# A helical minibinder against a mixed surface of pds5

The site on the Fagaceae sister chromatid cohesion protein pds5 posed a problem of mixed chemistry: exposed hydrophobic side chains lay beside an acidic stretch, so a binder had to cover one while accommodating the other. The effect of each sequence change was inferred from how a computational model rated the interface, and both structures and outcomes were predictions, never measurements.

Target sequence: MTSFDRKLEKQLKDREFEKQIKEAGNRLLNPPSSIDDLLTLVDKVENLLAYVEQEPSKSMRDAFLPSVKALITNKLLRHAEMDVKVSVVSCIIEITRIITPDAPYKDEQMKEIFQFIVAAFENMPHVSTCSYKKVVSILDTITKVKLCLVMLDLECDALVVEMFQSFLKIIRSNHPPAILSAIETIMNLVIDESEDISFGLLSSLFSIIRKATQNVSPISWTLGE

Starting binder: RRRRRRRERYEDRYVRRIRRRMDRFKDVFENSPDMSPADKIIIRIFFRAAMRMAEEDPEAGAEVAEILREFAEFFEDDDDDDDE

In silico complex, binder last:
């Protein structure tokens, strides 16, 4: 097989993939009313977007443009069913990964998306198994491409505090080490890149450390006072 | 990058004293057999935040030092080294 033949075969595969993405996105513009059918469709879009690499070609951007348009509609982003909202936001995070440092939506829409993500972190124990995996995927993506910096650029100070409080609860819960490592990475990045660090944050962290040390017997430590 | 540039202050005697106390406190806790991995993560995050505040704002450094005083038993008898 020649170099020319490999290039042509790749181009045909890329066009087929882009066609699948575009067709799935066009279906999102007129989504099915059945929750199960909607979840299947949004999950298909997410799985396709997960294979899209950063710095997409113009033709790839054109292919997922219908998804960009559909995902922020009230029918999808504000859907009453939690599993649907988690899947929709997961798709939005994949698109945000693909086009970073550009944002797919205006600041107010991006704030709303991050508000839901922080709420999803707060509710991790109460989501379905499928949604839990998607929240973990969202967390992993935020960590790997530093999407928490987008939150800082949006000046969502109260939301960042909420996220830290949720992360502190997750750290003290029984979650896999990879989740805890991702959380530490995000919190460190926010600390490094925030304009100001609040004393409220320090006080919250200190109270947790003080409580942890009260359960330790520091006899050797107190005798030197 | 839109965030305010961190103030790059010279490290003075006060900041160095805070850093040494922070390092000993961190070392005591990370080597404690009773500290969970979760507690160790929280300690590392606390020290990162506390050191940033102390390095960028001398007034914040005073607040950090006050917080560390509550763990004075972890830092006992090291104050004499730095007065001269």
């Amino acid at each position: 097989m020649t170099s020319f033949d490999r290039k042509l075969e790749k181009q045909l595969k890329d066009r087929e993939f882009e066609k699948q993405i575009k067709e799935a996105g066009n279906r999102l513009l007129n989504p099915p009313s059945s929750i199960d059918d909607l979840l299947t469709l949004v999950d298909k879009v997410e799985n396709l977007l997960a294979y899209v690499e950063q710095e997409p070609s113009k033709s790839m951007r054109d292919a997922f443009l219908p998804s960009v348009k559909a995902l922020i509609t009230n029918k999808l982003l504000r859907h009453a069913e939690m599993d649907v909202k988690v899947s929709v936001v997961s798709c939005i995070i994949e698109i945000t990964r693909i086009i970073t440092p550009d944002a797919p939506y205006k600041d107010e829409q991006m704030k709303e998306i991050f508000q839901f993500i922080v709420a999803a972190f707060e509710n991790m124990p109460h989501v379905s198994t499928c949604s839990y995996k998607k929240v973990v995927s969202i967390l992993d993506t935020i960590t790997k491409v530093k999407l928490c910096l987008v939150m800082l650029d949006l000046e969502c100070d109260a939301l960042v505090v909420e996220m830290f409080q949720s992360f502190l609860k997750i750290i003290r819960s029984n979650h896999p080490p990879a989740i805890l490592s991702a959380i530490e990475t995000i919190m460190n990045l926010v600390i490094d890149e925030s304009e100001d660090i609040s004393f409220g944050l320090l006080s919250s962290l200190f109270s947790i450390i003080r409580k942890a040390t009260q359960n330790v017997s520091p006899i050797s430590w107190t005798l030197g006072e | 990058r839109r965030r305010r540039r961190r103030r790059e202050r010279y490290e003075d005697r006060y900041v160095r004293r805070i850093r040494r106390r922070m390092d000993r406190f961190k070392d005591v806790f990370e080597n404690s057999p009773d500290m969970s991995p979760a507690d160790k993560i929280i300690i590392r995050i606390f020290f990162r935040a506390a050191m940033r505040m102390a390095e960028e704002d001398p007034e914040a450094g005073a607040e950090v030092a006050e917080i560390l005083r509550e763990f004075a038993e972890f830092f006992e008898d090291d104050d004499d080294d730095d007065d001269e």

Residues numbered up to 84 below belong to the three-helix binder, and all higher numbers to the target. Each mutant was compared with the parent, the best design at that point.

## The loop and helix 3

The first mutant was M35→Y/E56→Q. In the loop, M35 had rested on V216, while E56 in helix 2 had no stable partner. In this model, the pair appeared to improve binding, and the mutant became the parent. Y35 spread over A212, T213 and V216 and hydrogen-bonded to T213. Q56 lay against D196 and I197, bonding to the latter's backbone. Either the larger ring or the loss of a negative charge near D196 could have helped.

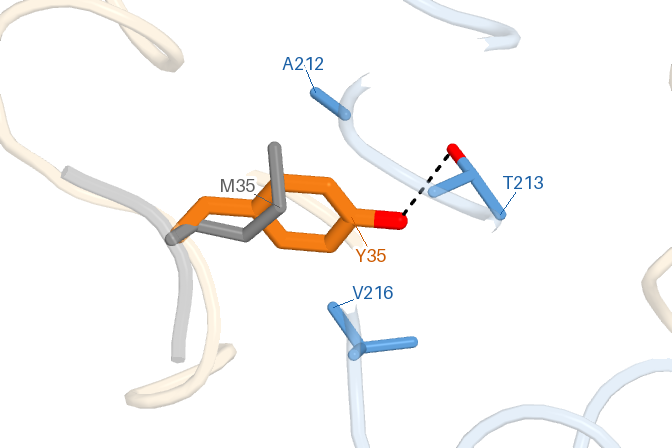
M35→Y beside A212, T213 and V216, with the old side chain gray, the new one orange and target residues blue. In every panel, a dashed line is a polar contact in that particular model; the text counts only contacts that most of the models share.

R24→K/E70→G changed a non-contacting position in helix 1 and a helix 3 glutamate that lay on F206 and paired with R210. The pair probably weakened binding, according to the prediction. K24 stayed clear of the target, G70 lost both interactions, and Y35 lost its hydrogen bond. Glycine may have uncovered F206 or loosened the helix.

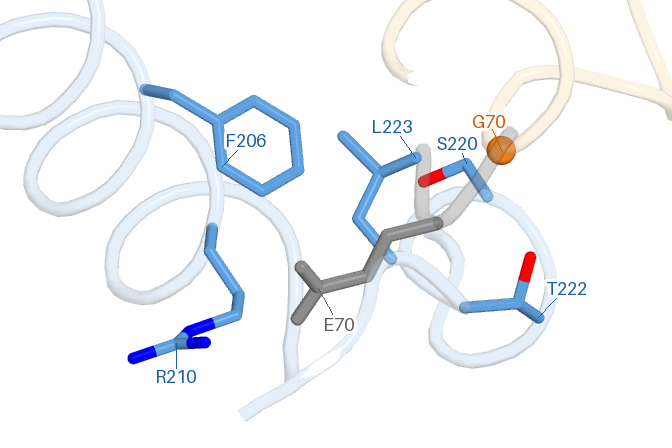
E70→G with target F206, R210, S220, T222 and L223.

E70→L/D77→A altered the same glutamate and an aspartate with no lasting contact. Predicted binding held. L70 still covered F206 without the salt bridge, suggesting that packing mattered more here than charge.

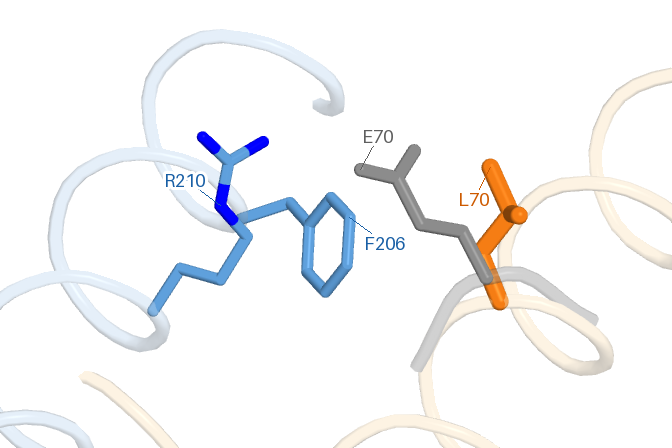
E70→L with target F206 and R210.

In I67→L/F75→L, both in helix 3, I67 had touched F199, L202 and F206, and F75 nothing consistently. The mutant did essentially nothing to computed binding. L67 reached the same residues, so this patch seemed to accept either aliphatic shape.

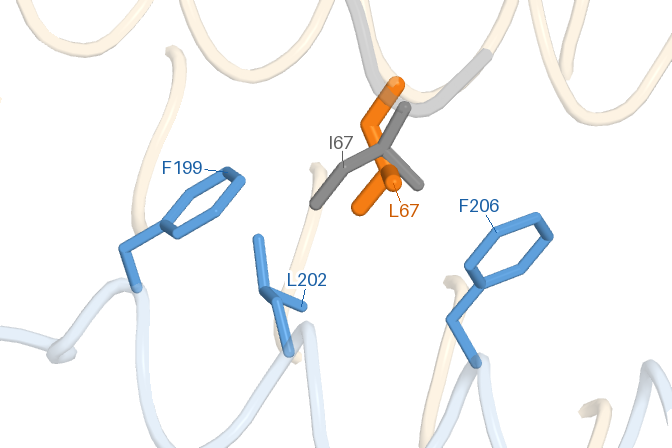
I67→L with target F199, L202 and F206.

## Helix 2 and the flanks

F46→I/R52→S struck helix 2 twice. F46 had sat among L202, L205, F206 and I209, while R52 had packed on I191 and I197 and bonded to the backbone of I191 and S194. Predicted affinity declined from the parent's. The binder shifted, I46 left L202 and L205 for R210 and T213, and S52 bonded to E195 instead. Losing either the ring or arginine's reach could have unseated the helix.

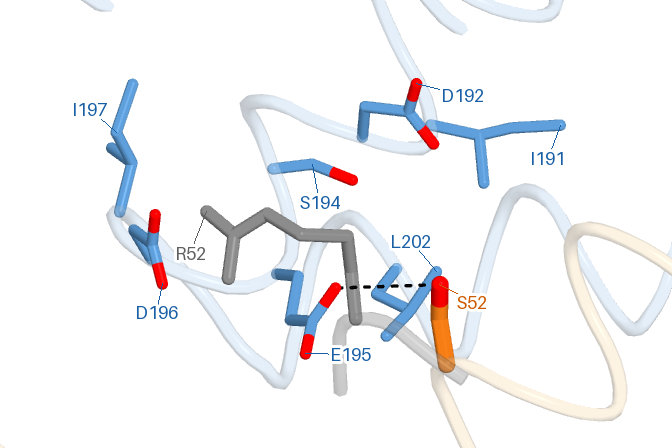
R52→S with target I191, D192, S194 to I197, and L202.

R2→K/E70→I involved the salt bridge from R2 to E193 and, again, E70's contacts with F206 and R210. In the model, binding appeared no better or worse. K2 only grazed D153, and I70 stayed on F206, so neither salt bridge looked essential.

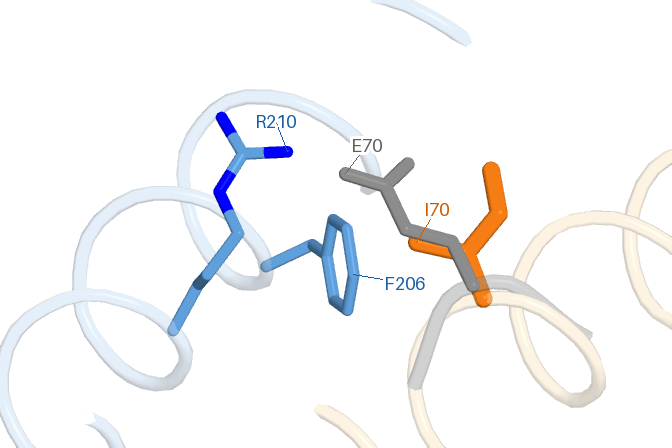
E70→I with target F206 and R210.

D34→R/E76→L replaced a loop aspartate that touched V216 and bonded to S220, and a glutamate that brushed G224. The mutant was expected to bind about as tightly. R34 bonded to the backbone of S217 and P218, perhaps offsetting the lost contacts, and L76 found no partner.

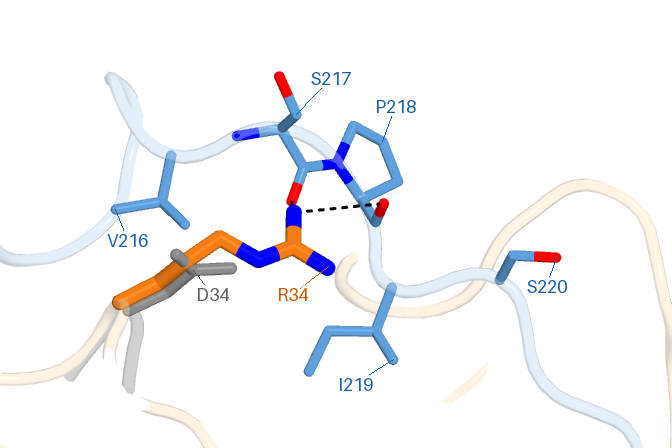
D34→R with target residues V216 to S220.

Y35→L/E76→L removed the tyrosine from A212, T213 and V216, along with the same marginal glutamate. Modelled binding was maintained. L35 made only glancing contacts and L76 skimmed I219, while F75 settled onto I209 and T213. Either that compensated, or the tyrosine had contributed less than its contacts implied.

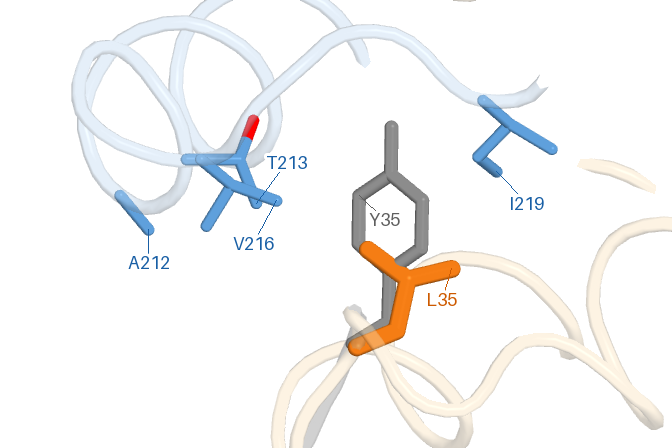
Y35→L with target A212, T213, V216 and I219.

R6→D/E76→R reversed charges that had only brushed E193 and G224, respectively. The effect on predicted binding was negligible. Neither new side chain engaged the target, consistent with peripheral positions.

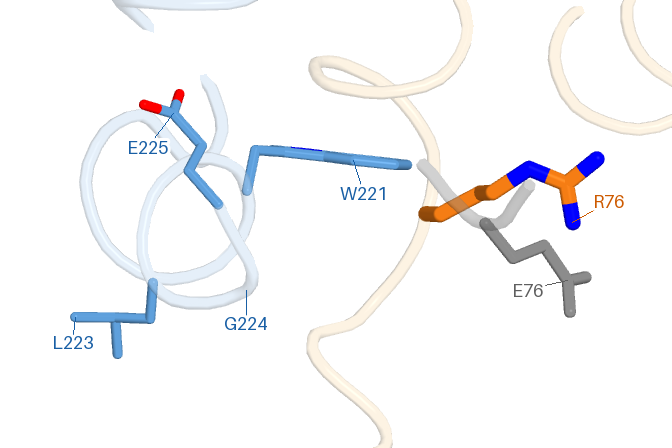
E76→R with target W221, L223, G224 and E225.

## The hydrophobic face

In R4→K/I45→V, R4 had no persistent contact, and I45 in helix 2 had met E184, M187 and L205. Computed affinity did not depart from the parent's. V45 gave up E184 but kept both hydrophobic neighbours, which apparently sufficed.

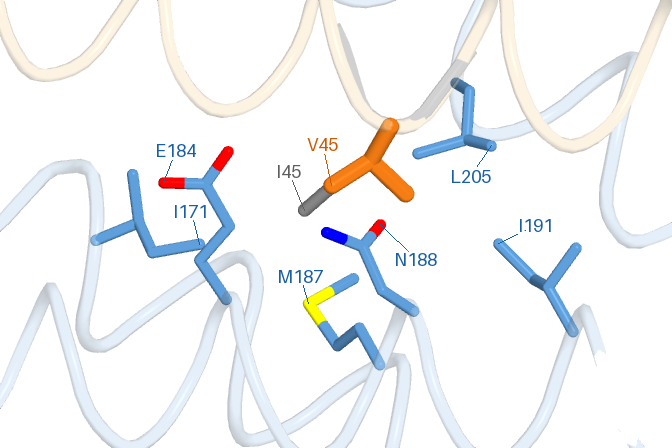
I45→V with target I171, E184, M187, N188, I191 and L205.

D34→K/F46→L changed the aspartate beside V216 and S220 and the ring among L202, L205, F206 and I209. In this model, the pair appeared to leave the binder worse at binding. L46 kept those neighbours and K34 kept V216, but the binder moved, parting A50 from L202 and Q56 from its packing on I197. Since position 34 had tolerated a positive charge, the smaller residue at 46 was the likelier cause, though it was never tested alone.

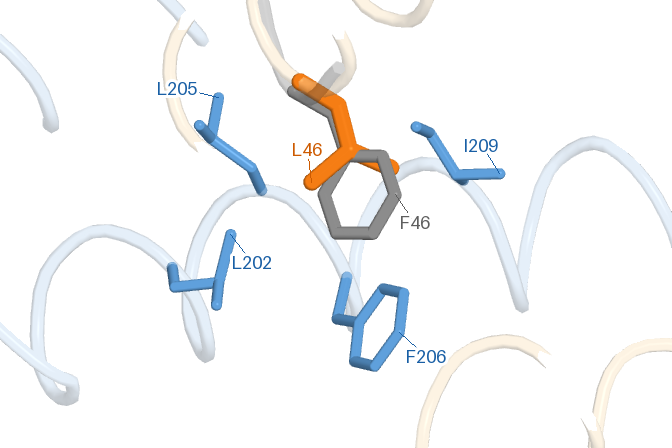
F46→L with target L202, L205, F206 and I209.

E63→F/D77→A replaced a helix 3 glutamate lying on F199 and the non-contacting aspartate. Binding probably tightened, by the model's prediction, and this mutant became the parent. F63 covered both F199 and L202, and I42 gained L168. A77 touched nothing and had appeared in a neutral mutant, so the benefit plausibly came from putting a ring in place of a charge on a hydrophobic patch.

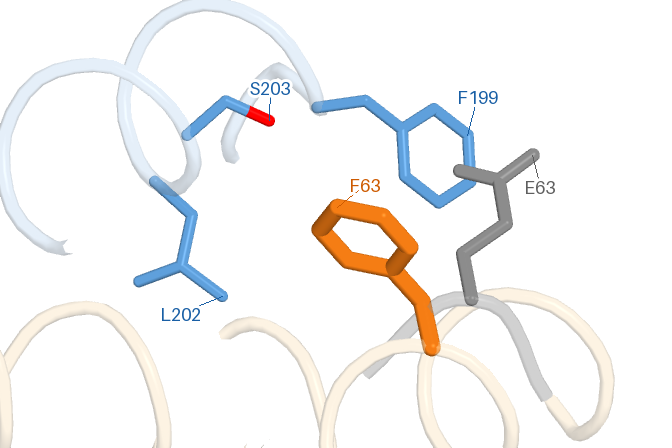
E63→F with target F199, L202 and S203.

In D34→E/D39→F, D34 had rested on V216, and D39 in helix 2 had just reached A212. Predicted binding worsened. F39 packed on I209, A212 and W221, but the binder shifted, E34 left V216, and Y35 lost A212 and its hydrogen bond. The bulky ring may have displaced the loop, although E34 could have shared responsibility.

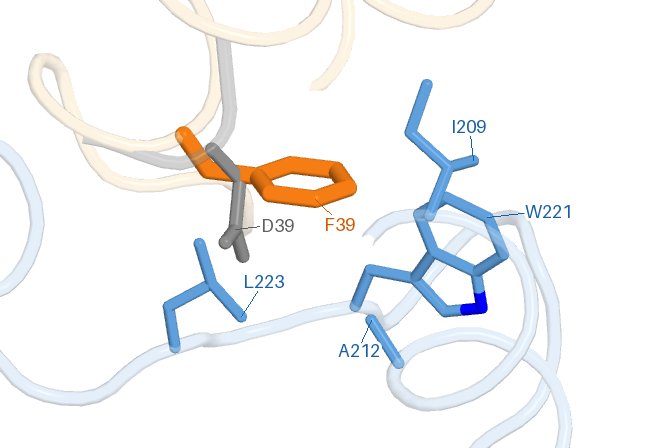
D39→F with target I209, A212, W221 and L223.

D39→E/I43→Q changed that aspartate near A212 and a helix 2 isoleucine on I209. The mutant made almost no difference to expected binding. E39 leaned on A212 and Q43 retained I209, suggesting room for flexible polar side chains at this edge.

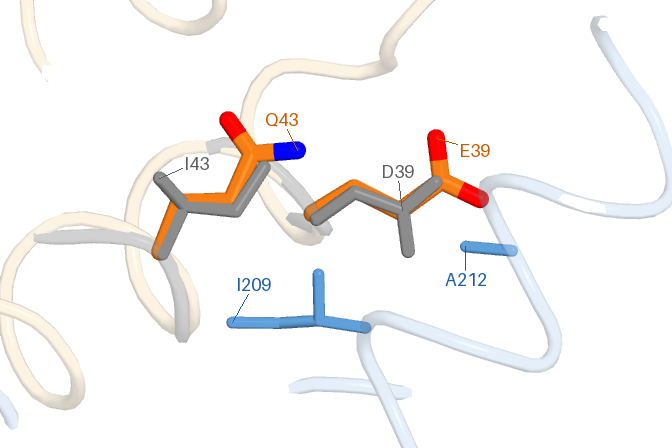
I43→Q/D39→E with target I209 and A212.

## The F199 patch and the rim

F63→Y/D78→Q altered the ring on F199 and L202 and an unengaged aspartate. Modelled affinity stayed level with the parent's. Y63 preserved both contacts and Q78 merely grazed S217 and S220, so the patch seemed to accept either ring.

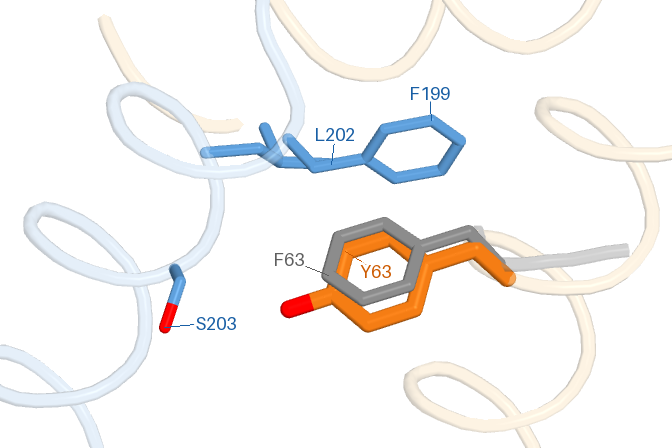
F63→Y with target F199, L202 and S203.

In M53→R/E70→R, M53 of helix 2 had spanned I197, S198, F199 and L202, while E70 had met F206 and R210. The model suggested poorer binding. R53 gained a salt bridge to D196 and a bond to the I197 backbone, but brought charge onto hydrophobic residues. R70 left F206 and sat near the like-charged R210. Either mismatch could have explained the decline.

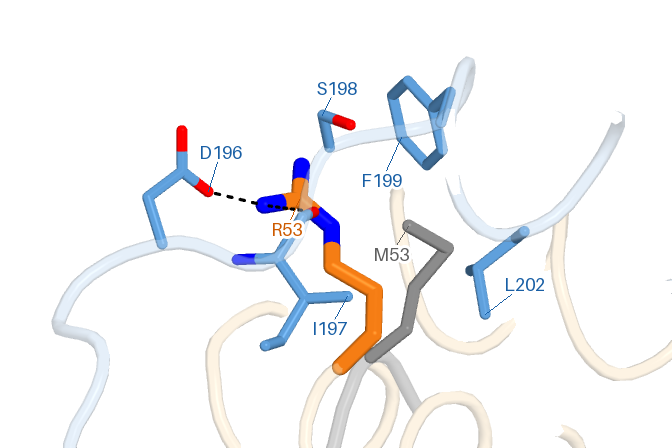
M53→R with target D196, I197, S198, F199 and L202.

D34→R/D81→E changed the aspartate on V216 and another with no regular contact. Binding was predicted to remain about as tight. R34 rested on V216 and E81 stayed free, again implying that position 34 did not need an acid.

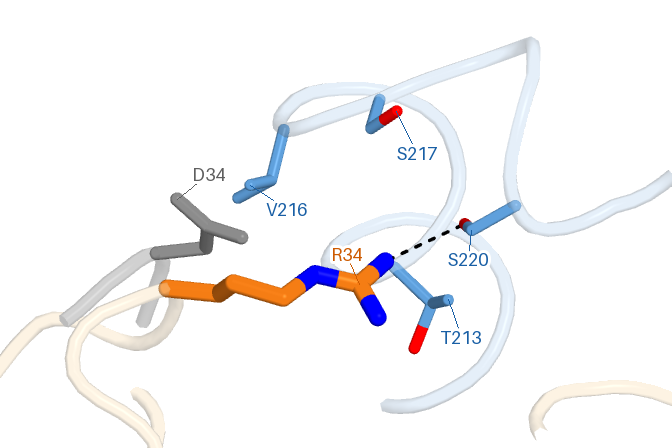
D34→R with target T213, V216, S217 and S220.

A38→K/I43→V changed helix 2 residues touching I171 and I209, respectively. Computed binding held. K38 kept I171, added L180 and bonded to N174 and the S173 backbone. V43 kept I209, while I42 lost L168. The contacts did not explain why the added bonds brought no gain.

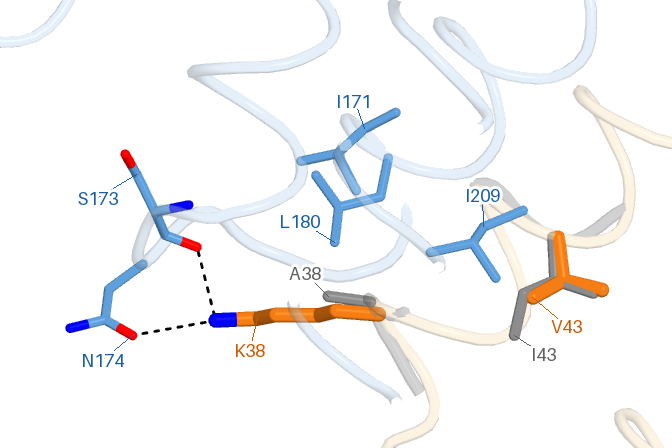
A38→K/I43→V with target I171, S173, N174, L180 and I209.

## The whole interface

The best design carried M35→Y/E56→Q/E63→F/D77→A. It was predicted to bind far better than the starting binder, with a confidently modelled interface.

Final binder: RRRRRRRERYEDRYVRRIRRRMDRFKDVFENSPDYSPADKIIIRIFFRAAMRMAEQDPEAGAFVAEILREFAEFFEADDDDDDE

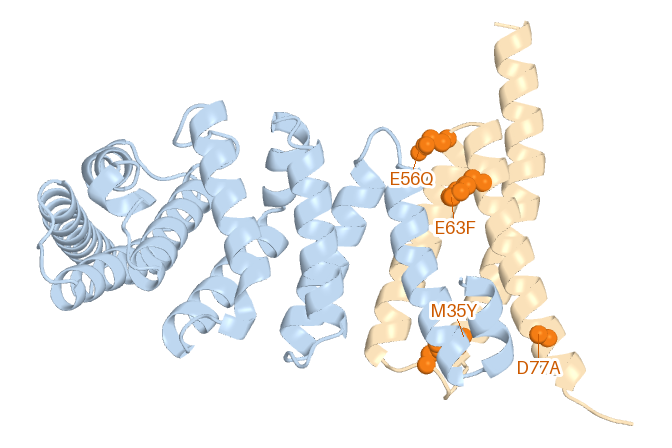
The final complex, with the target pale blue, the binder pale orange and side chains differing from the start as orange spheres.

The predictions favored a hydrophobic core on helix 2: F46 among L202, L205, F206 and I209, M53 over I197 and F199, and isoleucine or valine at 45. On helix 3 they favored an aromatic ring at 63, isoleucine or leucine at 67, and a residue at 70, charged like glutamate or aliphatic, that covered F206. I41, I42 and F71 added packing but were never varied.

Along the acidic stretch, the favored design used R52 and the neutral Q56 to bond to target backbone, with untested salt bridges from R44 to E184 and R48 to D192. Y35 arrived with a predicted gain but proved replaceable, and positions 34, 38, 43 and 76 accepted varied chemistry.

With the caveat that replacements came in pairs, the predictions argued against shrinking F46 or R52, a bulky ring at 39, arginine at 53, and glycine or arginine at 70. Extra contacts at the rim were no guarantee of better predicted binding, particularly when the binder shifted to make them.